Side-chain substitutions in a minibinder for a short-chain dehydrogenase

The starting design is a 93-residue minibinder that lays its fourth strand alongside a strand of its target, a short-chain dehydrogenase from Pseudomonadota, possibly a single domain of that enzyme. Every structure here is computed, and each gain, loss or lack of effect is an estimate, not a measurement.

Target: MSDILNGKVVVVTGASSGIGRAIALRAAEHGARAVIVSDVTETPREGGEPAAEVIRALGVPALFVKADVSKRTENDALVAAACSR

Starting design: QVIYPYFEADLYLVSESARAYPAEGRGIIIAFLRRTDDEVEFEIAAIAPGGISLTETIHLTDEDEEIADEILAKLEEFLEKYPDVVIIIFVFD

Predicted complex (target, then binder):
Amino acid sequence: MSDILNGKVVVVTGASSGIGRAIALRAAEHGARAVIVSDVTETPREGGEPAAEVIRALGVPALFVKADVSKRTENDALVAAACSR
Amino acid sequence: QVIYPYFEADLYLVSESARAYPAEGRGIIIAFLRRTDDEVEFEIAAIAPGGISLTETIHLTDEDEEIADEILAKLEEFLEKYPDVVIIIFVFD
Repeated sequence: MSDILNGKVVVVTGASSGIGRAIALRAAEHGARAVIVSDVTETPREGGEPAAEVIRALGVPALFVKADVSKRTENDALVAAACSR
Repeated sequence: QVIYPYFEADLYLVSESARAYPAEGRGIIIAFLRRTDDEVEFEIAAIAPGGISLTETIHLTDEDEEIADEILAKLEEFLEKYPDVVIIIFVFD
């Protein structure tokens, strides 16, 4: 259970706030090799630290990528970032 | 057939991006999530060389942290079927 994402690169859109943020943090806790946090803003609506910073503090590589998933070129960039890890 | 048009468009956009993925034969898992009223709708797709497999829509009404845990538990079941997948993408509406 705690290592279900071992070796996996996890991308989460909408990840700065709410459920997306919770999923990104959980992915780091469950062994993700890297977590890409994607949103239109890095600032969480509920306050606190950006998700990428929290994940890095857990010892997991994390990157924030500003992206609008309705735009193909930004989706391509997200996939490319995941592939580079 | 119960796939909302919005989810189909997002799946299409991400799957086109996945076709540029150079590490062949491994595939991508995509989880689609949408909050409607007081619940979250959740679907998982595997995009692999053999095509696309999609779960039925799952409805979750718990708090955000519990929803995240339930999604990861379902993902674990799905990963057992696709052990070679390296990239997992969660797409929110």

The binder's Val86, Ile88 and Phe90 pair through their backbones with target Val9, Val11 and Thr13. Its second helix covers target Ile19, Ala22, Ile23 and His30, with binder Glu65 and Asp69 forming salt bridges to target Arg26. Binder Ser17 hydrogen-bonds to target Asp76. Each trial alters the parent sequence, meaning the best design up to that point.

1. Changing isoleucine 88 to lysine and phenylalanine 90 to proline is predicted to be damaging. Both positions lose their backbone pairing and the pose shifts, although the lysine hydrogen-bonds to target Asn75. Proline has no amide hydrogen to donate, which plausibly disrupts the sheet, but the substitutions are not tested separately.

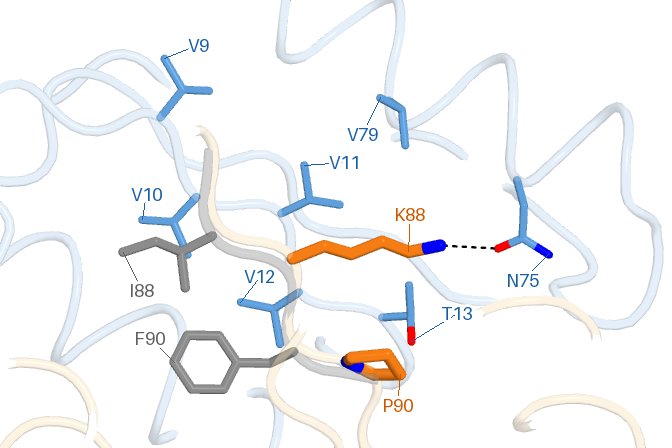
Isoleucine 88 to lysine and phenylalanine 90 to proline near target Val9 to Thr13, with old side chains gray, new ones orange and target residues blue. Throughout, dashed lines are the polar contacts of just the one model drawn; the text follows the consensus of the predictions, so the two can differ.

2. Alanine 9 to proline with glutamate 65 to aspartate ranks about level with the parent sequence, which is kept. Binder position 9 has no lasting target contact either way, and the shorter acid at 65 still makes the salt bridge to target Arg26.

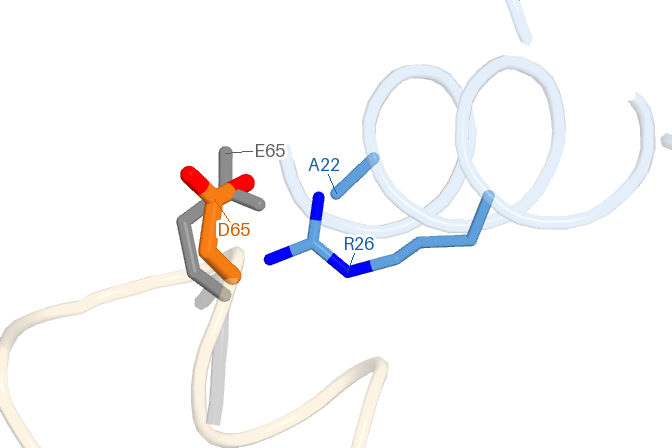
Glutamate 65 to aspartate, with target Ala22 and Arg26.

3. Arginine 35 to glutamine leaves computed binding essentially unchanged and is not adopted. The arginine, in the binder's first strand, rests against target Ile19, whereas glutamine only grazes it. That contact appears to matter little.

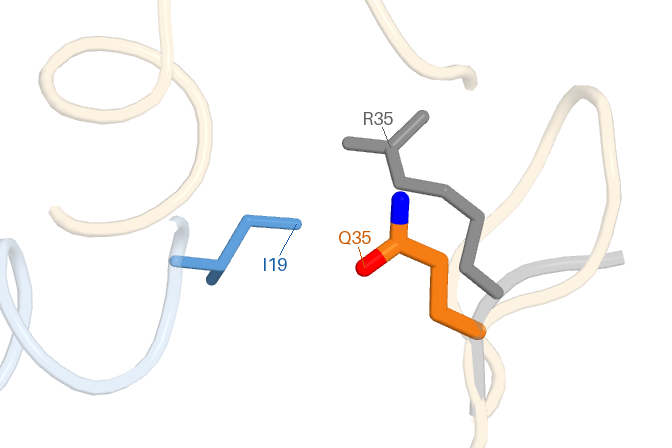
Arginine 35 to glutamine, with target Ile19.

4. With valine 85 to alanine, the modelled interface improves, and this becomes the parent sequence. The loop residue loses its backbone hydrogen bond to target Lys8 and the pose shifts. The strand pairing slips by one residue, so binder Ile87 now pairs with target Val9 and Val11, while binder Phe90 lies against target Thr13 and Asn75. Binder Val14 gains a hydrogen bond to target Asn75, as binder Ser15 and Glu16 do to target Asp76. The benefit probably comes from this rearrangement, since the alanine itself hardly meets the target.

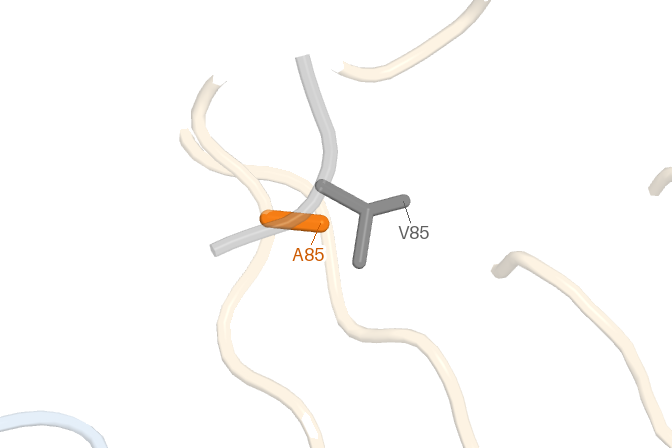
Valine 85 to alanine, with no target residue near enough to draw.

5. Leucine 79 to aspartate with isoleucine 87 to glutamate ranks far lower. The aspartate replaces packing against target Lys8 with a salt bridge, but the glutamate gives up the strand pairing and the contact with target Val10. The hydrogen bonds from binder residues 14 to 16 also go. Charge is probably a poor fit along this greasy strand.

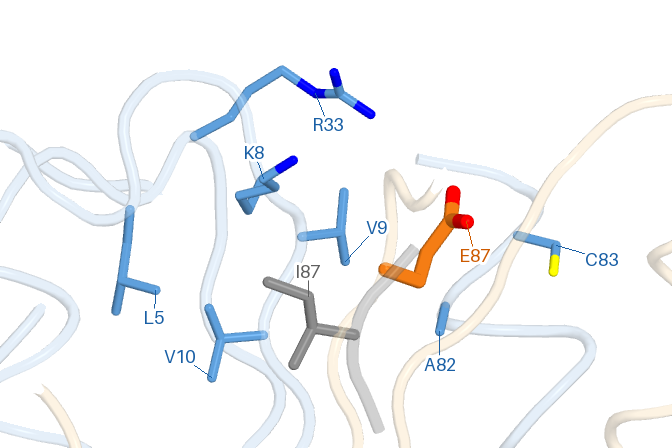
Isoleucine 87 to glutamate, with target residues including Lys8, Val9, Val10 and Ala82.

6. Computed binding goes down with aspartate 69 to tryptophan and phenylalanine 90 to isoleucine. The tryptophan spreads over target Ile4, Arg26 and His30 at the cost of a salt bridge, though binder Glu65 forms one instead. The isoleucine leaves target Asn75 and scarcely reaches Thr13, and binder residues 14 to 16 lose their hydrogen bonds. Either substitution could be responsible.

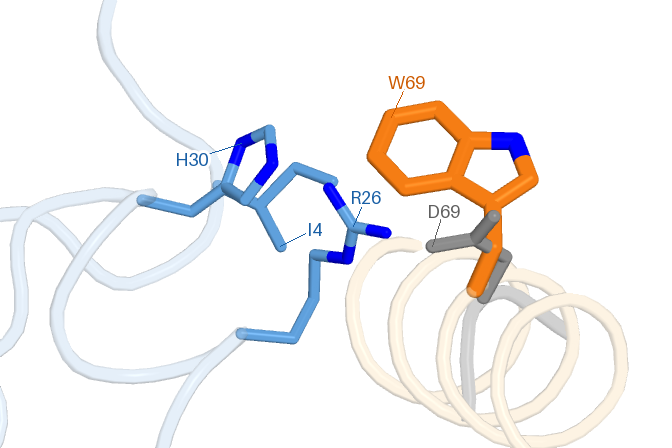
Aspartate 69 to tryptophan, with target Ile4, Arg26 and His30.

7. Isoleucine 28 to methionine together with leucine 72 to isoleucine is predicted to be advantageous, and both enter the parent sequence. The longer, flexible methionine settles against target Val79, which the old residue only brushed. In the second helix, the new isoleucine keeps target Arg26 and His30 and trades Leu5 for Ile4 and Ala27, while binder Leu75 takes up target Leu5. Closer hydrophobic packing is the likely reason, with the credit undivided.

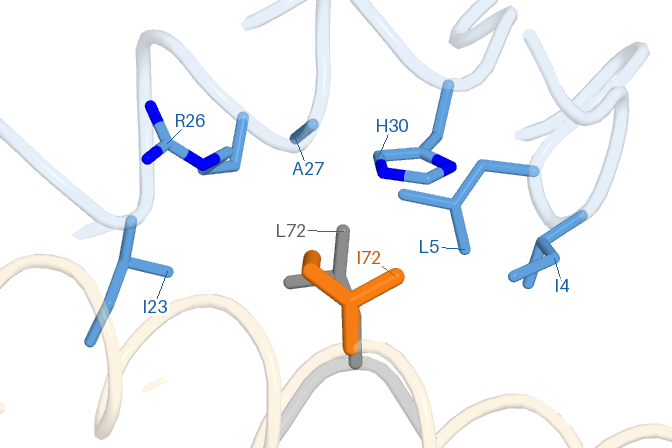
Leucine 72 to isoleucine, with target Ile4, Leu5, Ile23, Arg26, Ala27 and His30.

8. Isoleucine 88 to leucine is predicted to be tolerated, without displacing the parent sequence. Both isomers cover target Val11, Val79 and Ala82, so this hydrophobic patch seems to accept either shape, even though binder Met28 comes away from target Val79.

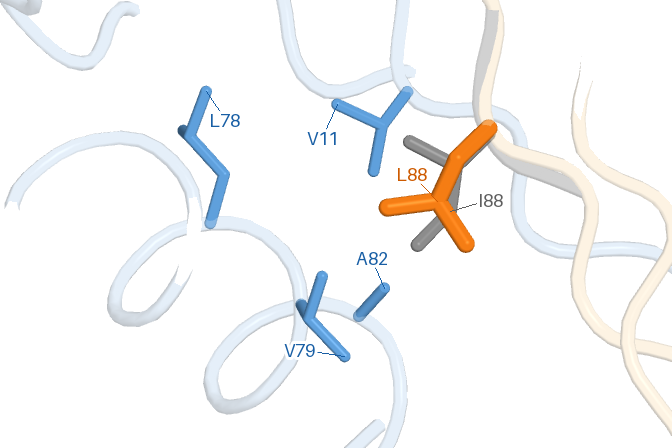
Isoleucine 88 to leucine, with target Val11, Leu78, Val79 and Ala82.

9. Threonine 36 to aspartate and glutamate 76 to arginine make no appreciable difference to the ranking and are set aside. Binder position 36 stays clear of the target. Either residue at binder position 76 leans on target Ile4, presumably through its aliphatic stem, which would explain the indifference to charge.

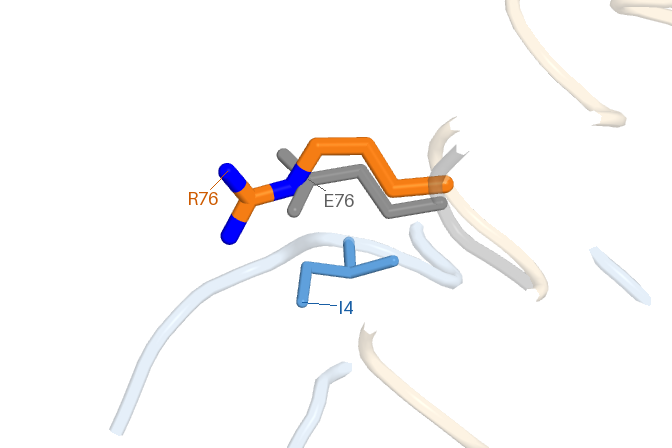
Glutamate 76 to arginine, with target Ile4.

10. The modelled interface deteriorates with glutamate 65 to valine and isoleucine 89 to valine. Binder position 65 loses an already faint contact with target Ala22 and Arg26, while binder Val89 retains the backbone pairing with target Val11 and Thr13. Elsewhere, binder Ile87 unpairs from target Val9 and the helix releases target Ile4 and Leu5. The local contacts do not explain these losses.

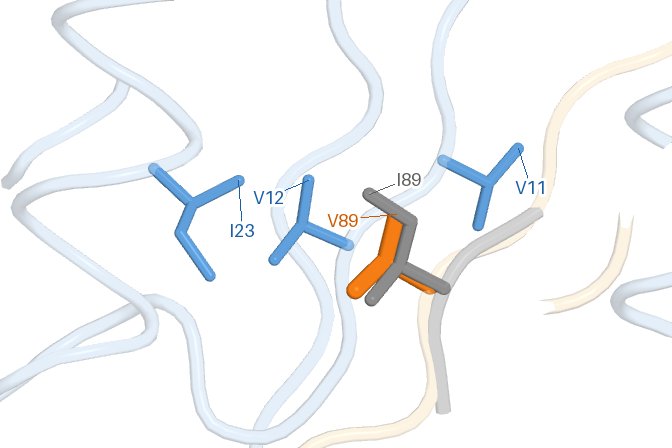
Isoleucine 89 to valine, with target Val11, Val12 and Ile23.

11. Arginine 35 to phenylalanine with isoleucine 87 to leucine makes the design much less likely to bind, by the model. The ring gains packing on target Ile19, but binder Leu33 loses it. The leucine at 87 keeps the backbone pairing and target Val10, yet no longer lies against target Lys8. Leucine's weaker strand preference may contribute, but these modest changes do not account for so large a drop.

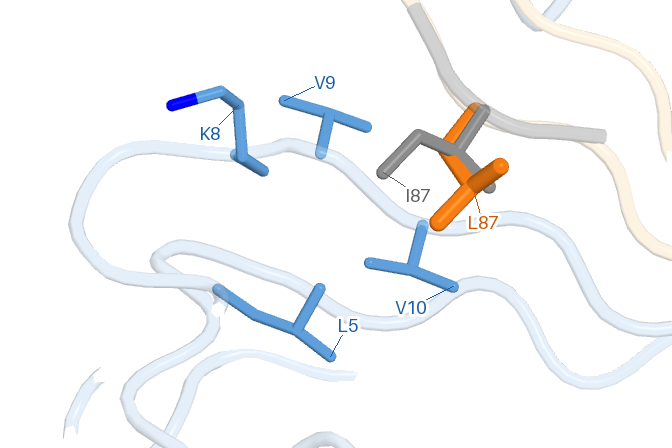
Isoleucine 87 to leucine, with target Leu5, Lys8, Val9 and Val10.

12. Serine 15 to tyrosine ranks lower. The serine's hydroxyl hydrogen-bonds to target Asp76, whereas tyrosine finds no stable partner. Binder Tyr12 and Val14 also lose their backbone bonds to target Arg72 and Asn75, suggesting that this loop needs a small polar residue to sit close.

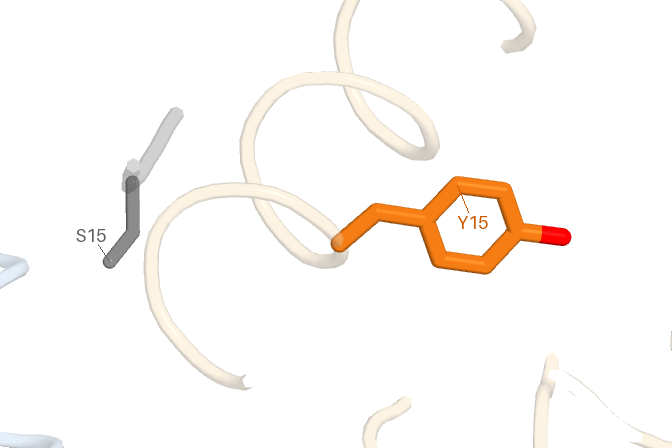
Serine 15 to tyrosine, with the old binder overlaid on the new pose and no target residue near enough to draw.

13. Isoleucine 88 to valine with phenylalanine 90 to tryptophan is predicted to be damaging. The shorter valine keeps target Val11 but lets go of Val79 and Ala82. The tryptophan reaches target Val79 and hydrogen-bonds to Asn75, while binder Tyr12, Val14 and Ser15 lose their bonds to the target. The larger ring may crowd that segment, though the valine could equally be at fault.

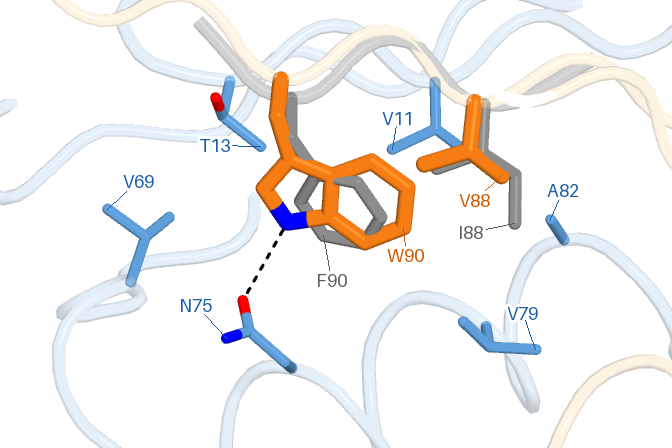
Isoleucine 88 to valine and phenylalanine 90 to tryptophan, with target Val11, Thr13, Val69, Asn75, Val79 and Ala82.

14. Computed binding falls with isoleucine 72 to serine. The isoleucine fills the space between target Ile4, Arg26, Ala27 and His30, which the small, polar serine hardly reaches. This site evidently favors a substantial hydrophobic side chain.

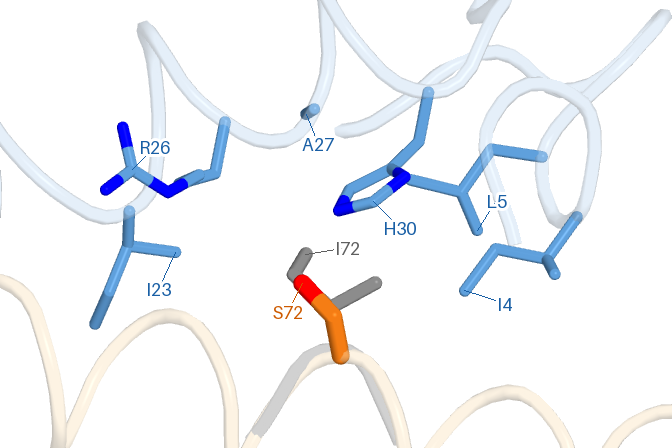
Isoleucine 72 to serine, with target residues including Ile4, Arg26, Ala27 and His30.

15. With leucine 13 to tryptophan and isoleucine 71 to proline, the modelled interface deteriorates sharply. The tryptophan turns a glancing contact with target Arg72 into packing, and the proline still touches target Ile23, although binder Val91 stops packing against target Thr13. The contacts explain little; a proline distorting the second helix is a plausible but untested cause.

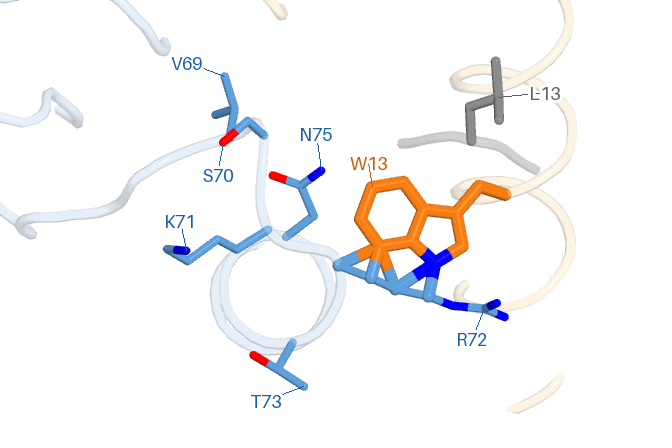
Leucine 13 to tryptophan, with target residues including Val69, Arg72 and Asn75.

16. Aspartate 84 to serine with phenylalanine 90 to isoleucine ranks below the parent sequence. Binder position 84 stays out of contact. The isoleucine holds target Val69 but loses Thr13 and Asn75, and binder Tyr12 and Val14 lose their backbone bonds to the target. Suspicion therefore falls on the missing ring.

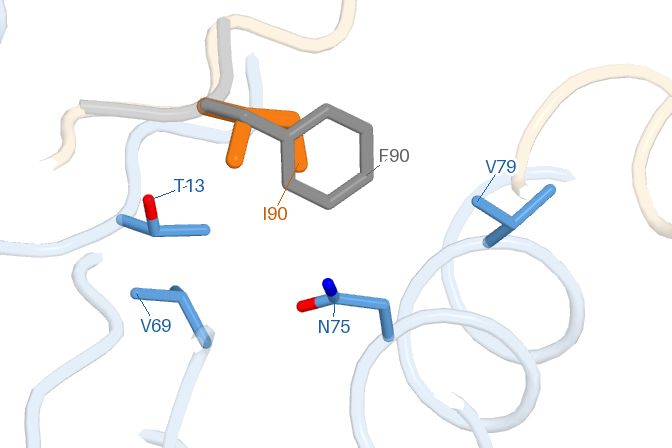
Phenylalanine 90 to isoleucine, with target Thr13, Val69, Asn75 and Val79.

17. Computed binding goes down steeply with alanine 18 to glycine and leucine 75 to phenylalanine. Glycine lacks the methyl group that rests on target Val79, and phenylalanine fails to take over the leucine's contact with target Leu5. The pose shifts, and binder Tyr12 and Val14 lose their backbone bonds. A looser loop, an ill-fitting ring or both may be the cause.

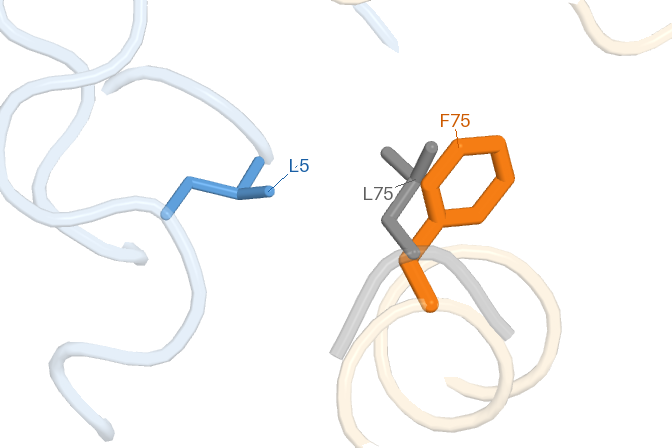
Leucine 75 to phenylalanine, with target Leu5.

18. Phenylalanine 90 to isoleucine, now on its own, is predicted to be damaging. Where the ring spans target Thr13, Val69 and Asn75, isoleucine only skims Thr13, and binder Tyr12, Val14 and Ser15 lose their hydrogen bonds. The phenylalanine seems to help seat that segment, and its removal could suffice to explain trials 6 and 16.

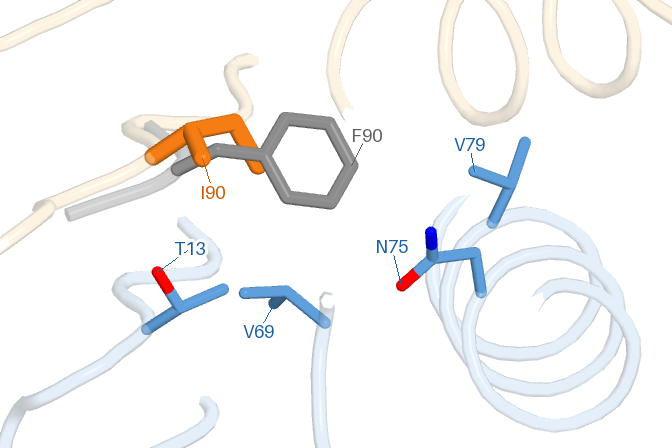
Phenylalanine 90 to isoleucine alone, with target Thr13, Val69, Asn75 and Val79.

19. Leucine 33 to alanine with aspartate 93 to histidine is predicted to be tolerated, and the parent sequence stands. Both positions give up target Ile19, but the terminal histidine hydrogen-bonds to the backbone of target Gly14 and Ser17. The gains and losses may simply cancel.

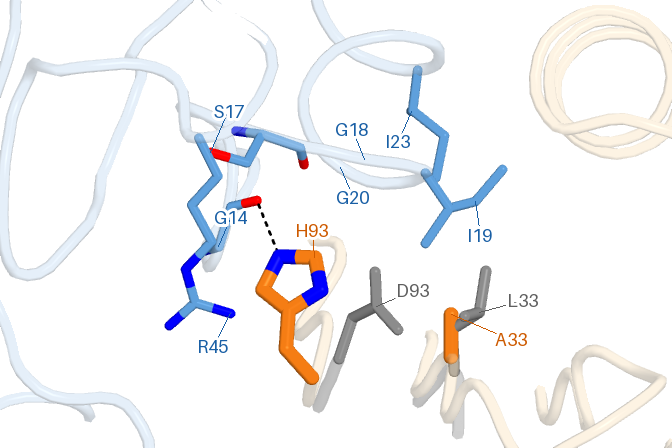
Leucine 33 to alanine and aspartate 93 to histidine, with target residues including Gly14, Ser17 and Ile19.

The best design is the one from trial 7, carrying valine 85 to alanine, isoleucine 28 to methionine and leucine 72 to isoleucine. It ranks higher than the start, and its interface is predicted with confidence.

Final design: QVIYPYFEADLYLVSESARAYPAEGRGMIIAFLRRTDDEVEFEIAAIAPGGISLTETIHLTDEDEEIADEIIAKLEEFLEKYPDAVIIIFVFD

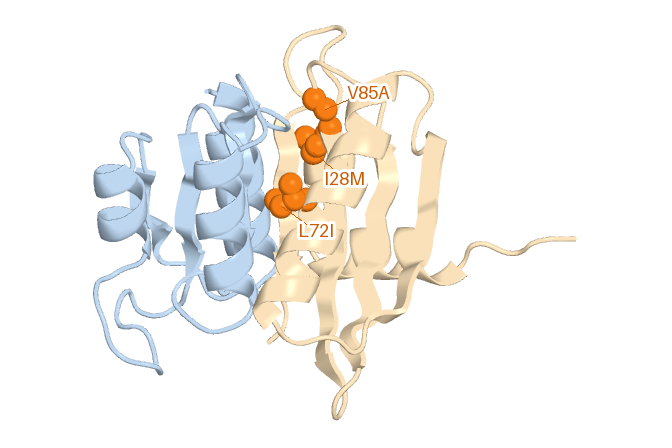
The final complex, with the target pale blue, the binder pale orange and side chains that differ from the start as orange spheres.

The predictions favor a binder that extends the target's sheet along Val9, Val11 and Thr13, using isoleucines at binder positions 87 and 89, in the register reached with alanine at 85. Binder position 88 suits isoleucine or leucine against target Val11, Val79 and Ala82. At binder position 90, phenylalanine is preferred over isoleucine beside target Thr13, Val69 and Asn75.

On one side of the sheet, the model favors hydrogen bonds from binder residues 12 to 17 to target Arg72, Asn75 and Asp76, with serine at 15, and with binder Ala18 and Met28 covering target Val79. On the other, it favors aliphatic helix residues, notably binder Ile72 and Leu75, over target Ile4, Leu5 and Ala27, and the best design keeps binder Asp69 opposite target Arg26. Binder positions 9, 33, 36, 76 and 93 look more permissive.

The predictions argue against a bulky residue at binder position 15 or a small polar one at 72. Charge or proline in the pairing strand, and proline in the second helix, also look best avoided, though that evidence comes only from paired substitutions.